# Designing a minibinder against arsenate reductase

The target is arsenate reductase, an enzyme that reduces arsenate to arsenite.

Target sequence: MPKPRVLFLCTGNSARSIMAEALLRYYASDHFEVHSAGLEPKGINPYTIRVMNEVGLDVSGGRSTDVMDYLGKVHMGYVITVCSNAEERCPIFPFGTQRLHWPFEDPATFEGGDADKLAKFREVRDLIDQRIQAWLREQGIQPAATTQAVQV

The starting design is a helical minibinder of 72 residues: YEEEESELELLRRLYNFFQGLAREPGINEEEFEEEMRRKAYELLEEFGIFDEELAEQYLEMYLFFFRRERRR

Co-folded model of the target and the binder:
Amino acid sequence: MPKPRVLFLCTGNSARSIMAEALLRYYASDHFEVHSAGLEPKGINPYTIRVMNEVGLDVSGGRSTDVMDYLGKVHMGYVITVCSNAEERCPIFPFGTQRLHWPFEDPATFEGGDADKLAKFREVRDLIDQRIQAWLREQGIQPAATTQAVQV
Amino acid sequence: YEEEESELELLRRLYNFFQGLAREPGINEEEFEEEMRRKAYELLEEFGIFDEELAEQYLEMYLFFFRRERRR
Repeated sequence: MPKPRVLFLCTGNSARSIMAEALLRYYASDHFEVHSAGLEPKGINPYTIRVMNEVGLDVSGGRSTDVMDYLGKVHMGYVITVCSNAEERCPIFPFGTQRLHWPFEDPATFEGGDADKLAKFREVRDLIDQRIQAWLREQGIQPAATTQAVQV
Repeated sequence: YEEEESELELLRRLYNFFQGLAREPGINEEEFEEEMRRKAYELLEEFGIFDEELAEQYLEMYLFFFRRERRR
């Protein structure tokens, strides 16, 4: 009984989609096979790694993946775009794929010192976390655990 | 019939056509767009899909990737 695949898509696959992938996988890997990709992959942002470590999720071993690597190879049950550019340019996965659009601010465009950038990435992470948990409740899936980490 | 296999086959054939067309020596964007549009409509019709909007969406997607590869 195969689990439906979920693909989180953004432009760079460096922050928002990486966060979303890690969070959904943590909460619901027994219900979904979770993936992320980018239209123009840029590598994982170090601030993404830092804020995900704060909630106990190590994404440093992952990589940014080109969305072209998925075309014609695996069926996606869901494609979820997390930025407007990805929504405008989303690869079409026909026939039974649900397409969802969950826009979030790009934390990488925020200007400031290290602490300010970290706070912005943390803010976006928490918004993504809230959206995923809400979506799982809409699906009738109870999230496996709460990831409220001790802040540093 | 096997809907998931049909979806993958449609996508696979579009992707393979894209790869071959994009590799043609001297292909320009206008030539690529014309041939890729023709193929998108052809394949969708072959799969029983009569949806011009979907065909144009596939075209725009492959135009984006064609342009992206030329920037590299």

The site on the target consists mostly of loops. One stretch, from Pro91 to Phe95, is hydrophobic, and another, from Val67 to His75, mixes nonpolar and polar side chains. Leu39, Arg89 and the acidic Glu40 and Asp66 also belong to the site. The binder meets this surface mainly with its first and third helices.

All structures and binding outcomes here are computed, not measured. Each mutant is made from the working design, the best one so far, and compared with it.

## 1. Arginine 68 to asparagine

In the binder's third helix, Arg68 forms a salt bridge with target Asp66, hydrogen-bonds to the Leu39 backbone and rests against Glu40. Predicted binding by the asparagine mutant trails that of the working design. It cannot be placed on the target with confidence, but a short, neutral side chain probably lacks the reach and charge to engage this acidic patch.

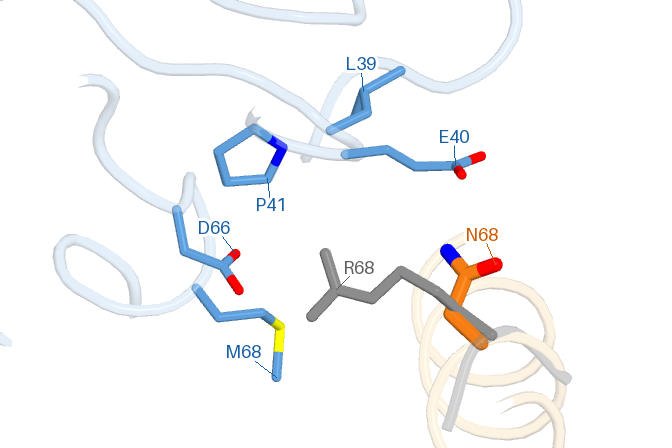
Arginine 68 to asparagine, overlaid on the earlier pose, with the old side chain gray, the new one orange and target Leu39, Glu40 and Asp66 blue. Dashes in these pictures mark polar contacts in a single prediction; the text follows the consensus of the predictions, so the two can differ.

## 2. Tyrosine 58 to methionine

Binder Tyr58, also in the third helix, lies against target Ile92. The methionine substitution is neutral with respect to predicted affinity. Methionine only grazes Ile92, suggesting that the tyrosine's contact contributes little at this stage.

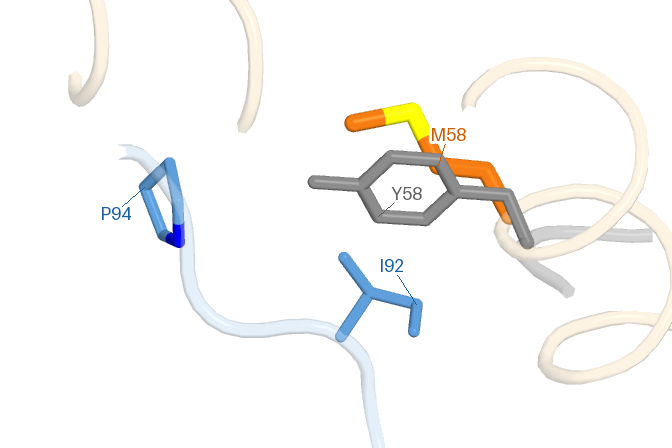
Tyrosine 58 to methionine, with target Ile92 and Pro94.

## 3. Leucine 8 to phenylalanine

Leu8, in the binder's first helix, touches target Gly72, Lys73 and Val74. Relative to the working design, phenylalanine makes the modelled interaction neither stronger nor weaker. The ring covers the same residues, so its bulk apparently adds little. Elsewhere, binder Glu69 comes close to the like-charged target Asp66.

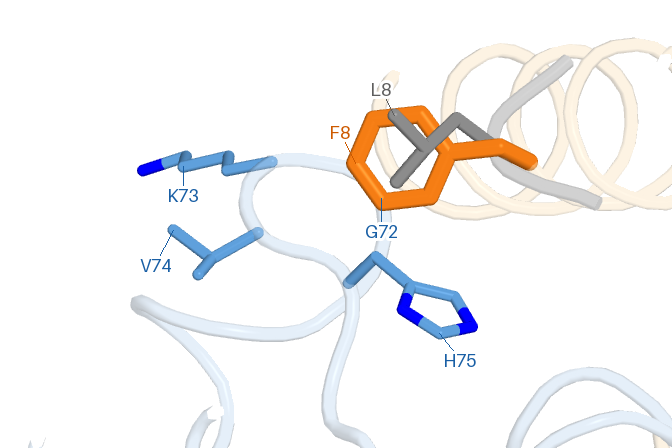
Leucine 8 to phenylalanine, beside target Gly72 through His75.

## 4. Leucine 54 to valine

Leu54, in the binder's third helix, sits against target Ile92. Predicted affinity after the change to valine stands far above that of the working design, and the substitution is carried forward.

Valine keeps the Ile92 contact. In the first helix, binder Ser6 now meets target Phe95, and binder Glu7 hydrogen-bonds to target Thr97, including its backbone. The smaller side chain may let the binder settle differently against this loop.

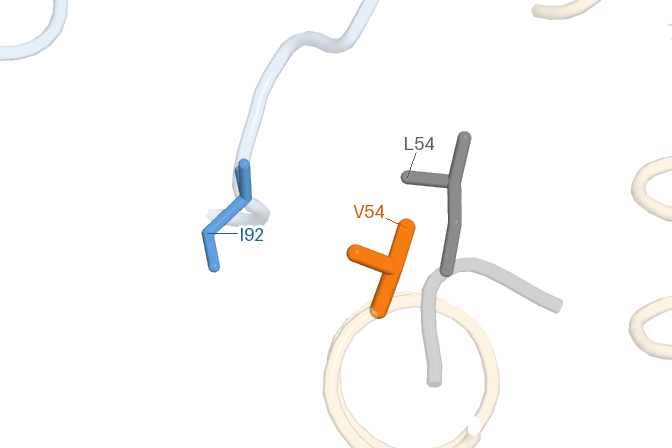
Leucine 54 to valine, with target Ile92.

## 5. Leucine 8 to valine, tyrosine 58 to tryptophan and methionine 61 to leucine

At this stage binder Leu8 touches target Gly72, Val74 and His75. Binder Tyr58 meets target Pro91 and hydrogen-bonds to the Ile92 backbone, while binder Met61 contacts target Leu71 and Pro91. Computed binding by the triple mutant surpasses that of the working design, and all three substitutions are kept.

Trp58 retains the tyrosine's contacts and extends to target Leu71 and Phe93, whereas Val8 gives up Gly72 and Leu61 gives up Leu71. Binder Arg12 gains target Gly72, binder Phe65 trades target Leu39 for Leu71, and binder Glu7 loses its bond to the target Thr97 backbone. The broader ring plausibly covers more hydrophobic surface, but this mutant cannot assign credit to any one substitution.

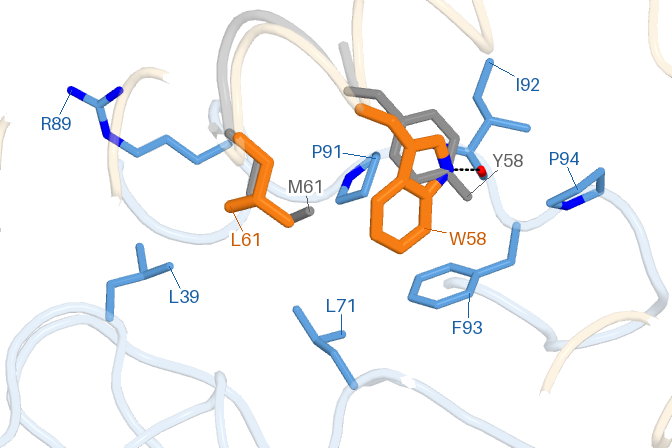
Tyrosine 58 to tryptophan and methionine 61 to leucine, with target Leu71, Pro91, Ile92 and Phe93.

## 6. Phenylalanine 64 to arginine

Phe64, in the binder's third helix, lies across target Leu39, Glu40 and Arg89. The arginine substitution greatly reduces predicted affinity. No reliable pose emerges, though likely causes are the loss of the nonpolar ring and the arrival of a positive charge near target Arg89.

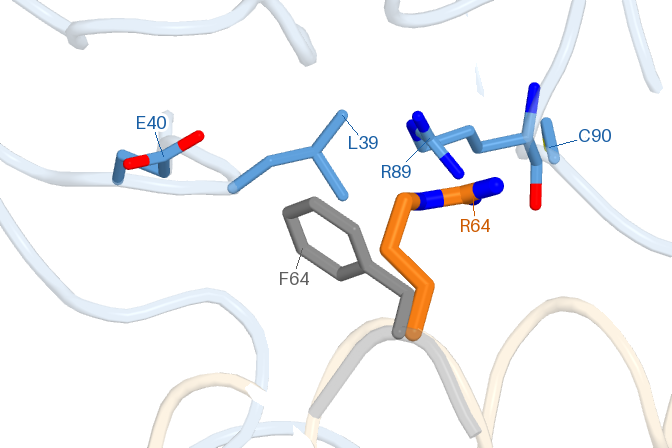
Phenylalanine 64 to arginine, overlaid on the earlier pose, with target Leu39, Glu40 and Arg89.

## 7. Glutamate 3 to glutamine

Glu3, early in the binder's first helix, leans on target Phe95. Glutamine leaves the modelled interaction about as strong as in the working design. The contact persists, so it probably does not depend on charge.

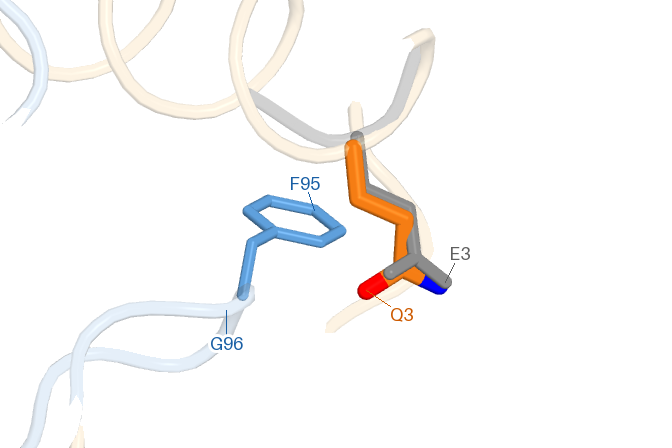
Glutamate 3 to glutamine, near target Phe95 and Gly96.

## 8. Leucine 11 to glutamine

Leu11, in the binder's first helix, makes a hydrophobic contact with target Phe93. Computed affinity after the change to glutamine stands above that of the working design, so this mutant takes its place.

Gln11 exchanges that contact for a hydrogen bond to the target Gly72 backbone. Binder Glu7 regains the target Thr97 backbone, and binder Val8 and Val54 reach target Gly72 and Pro94, respectively. Glu7 loses its bond to target His75, and binder Phe18 leaves target Met68. The amide may help by pairing with exposed loop backbone, which a leucine side chain cannot do.

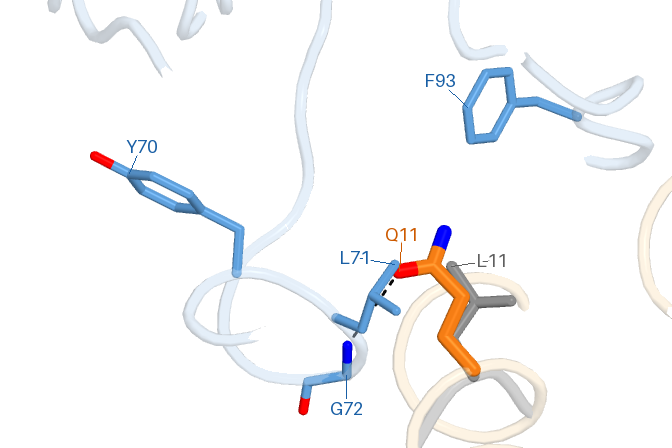
Leucine 11 to glutamine, with target Leu71, Gly72 and Phe93.

## 9. Glutamate 4 to proline

Binder Glu4 rests against target His75. Predicted binding by the proline mutant resembles that of the working design. Proline touches the same histidine, and is probably tolerated because the first turn of a helix has little need of the backbone NH that it lacks.

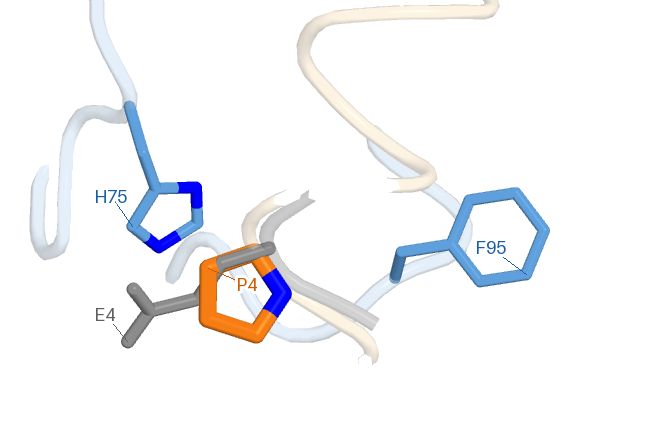
Glutamate 4 to proline, with target His75 and Phe95.

## 10. Glutamate 3 to tyrosine, tyrosine 15 to valine and phenylalanine 47 to leucine

Binder Glu3 and, from the second helix, Phe47 both touch target Phe95. Binder Tyr15, in the first helix, covers target Met68 and Leu71. Together the substitutions are neutral with respect to predicted affinity.

Tyr3 and Leu47 still meet Phe95, while Val15 keeps only Met68. Binder Tyr62 loses target Leu71 as binder Gln11 gains it. Binder Leu10 reaches target Pro94, and binder Glu7 bonds to the target Gly96 backbone. These gains and losses may cancel.

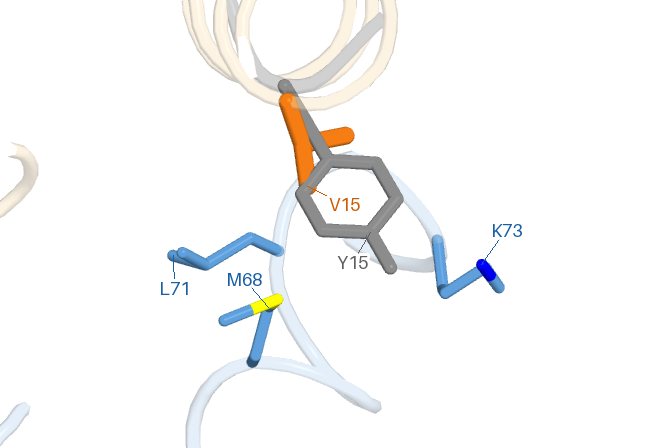
Tyrosine 15 to valine, with target Met68, Leu71 and Lys73.

## 11. Arginine 72 to lysine

Arg72, the binder's terminal residue, only brushes target Pro41 and Asp66. Relative to the working design, lysine makes the computed interaction neither stronger nor weaker. It forms no lasting contact, consistent with a position on the fringe of the interface.

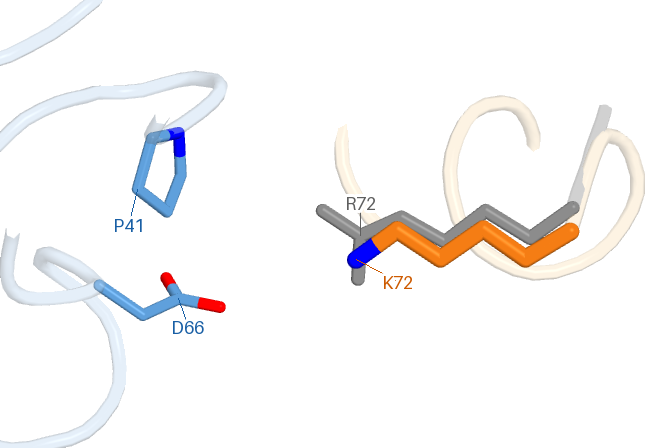
Arginine 72 to lysine, with target Pro41 and Asp66.

## 12. Glutamine 57 to leucine, leucine 61 to valine and phenylalanine 64 to arginine

Gln57, in the binder's third helix, touches target Pro91 and Ile92 and hydrogen-bonds to Arg99 and the Ile92 backbone. Binder Leu61 meets target Pro91, and binder Phe64 spans target Leu39, Glu40 and Arg89. Predicted affinity after these substitutions falls far below that of the working design.

Leu57 keeps only a nonpolar contact with Ile92, and Val61 stays on Pro91. Arg64 has the ring's old neighbours but puts like charge beside Arg89. Among other shifts, binder Trp58 trades target Phe93 for Pro94. Lost hydrogen bonds and repulsion could both contribute, and mutant 6 shows that Arg64 alone is costly in an earlier design.

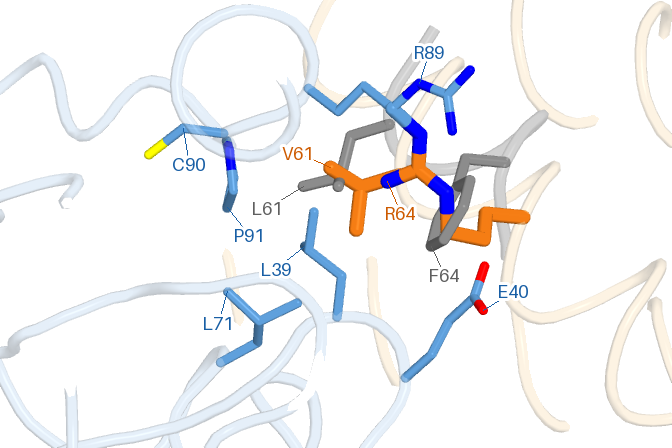
Phenylalanine 64 to arginine and leucine 61 to valine, with target Leu39, Glu40, Arg89 and Pro91.

## 13. Leucine 61 to glutamine

Binder Leu61 sits against the ring of target Pro91. Modelled binding by the glutamine mutant trails far behind that of the working design. Its placement is uncertain, but a polar amide is probably a poor match for this hydrophobic part of the site.

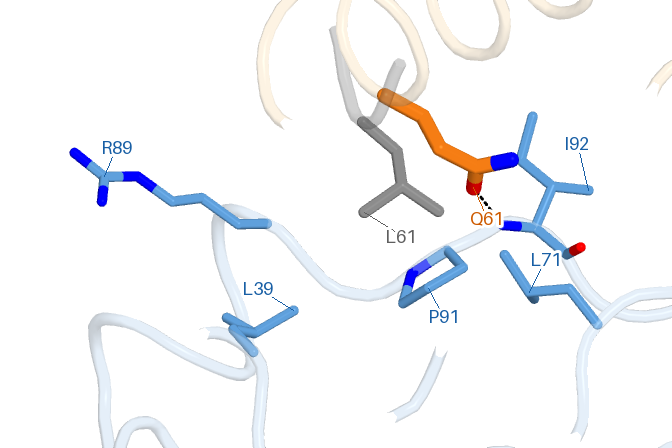
Leucine 61 to glutamine, with target Leu71, Pro91 and Ile92.

## 14. Tyrosine 62 to lysine

Tyr62, in the binder's third helix, contacts target Leu71. The lysine substitution sharply reduces predicted affinity, and no dependable pose results. Mutant 10 loses the same contact without net cost, so that loss alone seems insufficient. A charge here may disturb the hydrophobic interface or the binder's own fold.

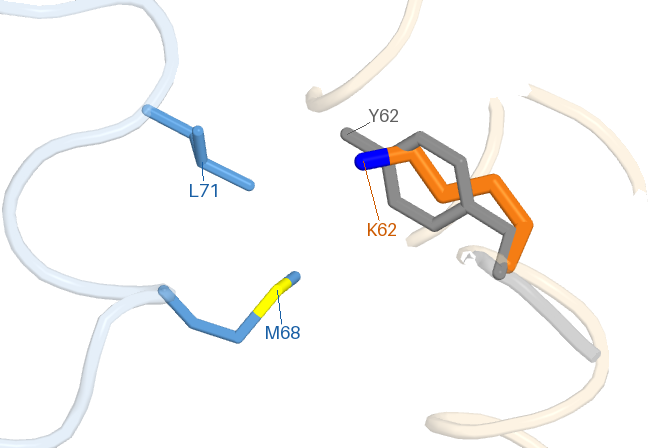
Tyrosine 62 to lysine, with target Met68 and Leu71.

## 15. Leucine 61 to methionine

This substitution returns binder Leu61, which touches target Pro91, to its starting identity. Relative to the working design, it makes the predicted interaction weaker.

Methionine reaches target Leu71 as well as Pro91, and binder Phe18 regains target Met68, but binder Glu7 loses the target Thr97 backbone. The more compact, less flexible leucine may fit better despite touching less, which suggests that it contributes to the gain in mutant 5.

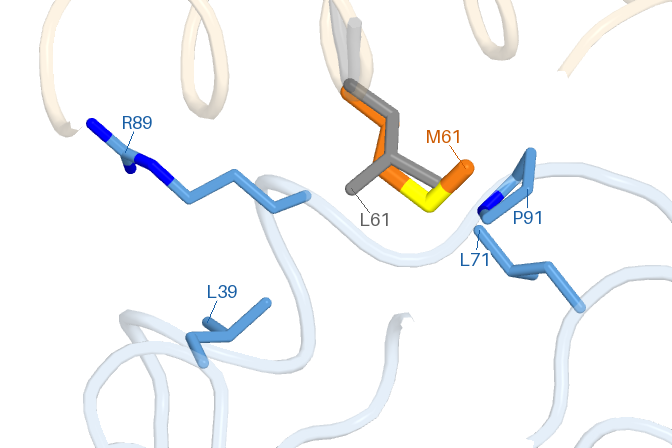
Leucine 61 to methionine, with target Leu71 and Pro91.

## 16. Glutamate 4 to threonine

Binder Glu4 contacts target His75 from the start of the first helix. Computed affinity after the change to threonine stands level with that of the working design. Threonine keeps that contact, and binder Glu7 also touches His75. As with proline, side-chain identity seems to matter little here.

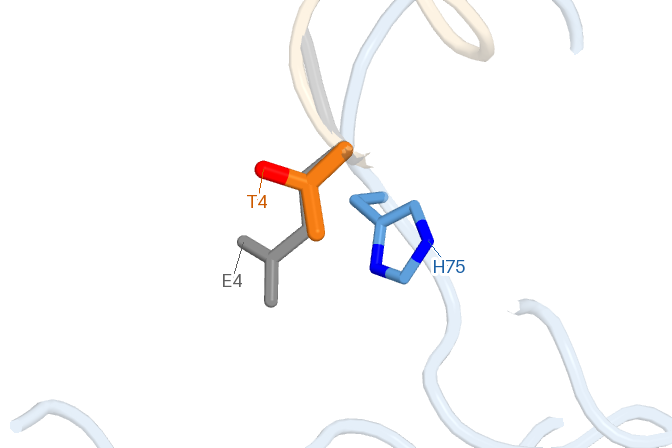
Glutamate 4 to threonine, with target His75.

## The resulting design

The best design is mutant 8: YEEEESEVELQRRLYNFFQGLAREPGINEEEFEEEMRRKAYELLEEFGIFDEEVAEQWLELYLFFFRRERRR

It carries leucine 8 to valine, leucine 11 to glutamine, leucine 54 to valine, tyrosine 58 to tryptophan and methionine 61 to leucine. Its predicted binding is far better than that of the starting design, and its interface is modelled with confidence.

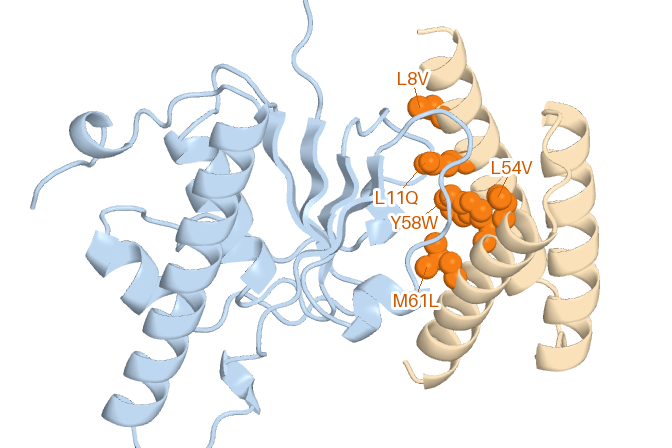
The whole final complex, with the target pale blue, the binder pale orange and side chains that differ from the start as orange spheres.

## What the target wants from a binder

The predictions favor a hydrophobic third helix laid over target Leu71 and Pro91 through Pro94. Fit appears to matter more than bulk, with valine preferred to leucine at binder position 54 and leucine to methionine at 61. Binder Trp58, Tyr62 and Phe65 supply aromatic surface, although Trp58 and Phe65 are not tested individually.

Toward the acidic patch, the models favor binder Phe64 against target Leu39 and Arg89, and the long, positive binder Arg68 beside target Asp66. They also favor polar side chains that reach loop backbone. Binder Gln11 on target Gly72 is the clearest case, while binder Glu7 and Gln57 make similar bonds to target Thr97 and Ile92.

Binder positions 3, 4 and 72 tolerate the substitutions tried but show no predicted gain. The changes to avoid, on these predictions, are a polar amide at 61, a positive charge at 62 or 64, and a short, neutral side chain at 68.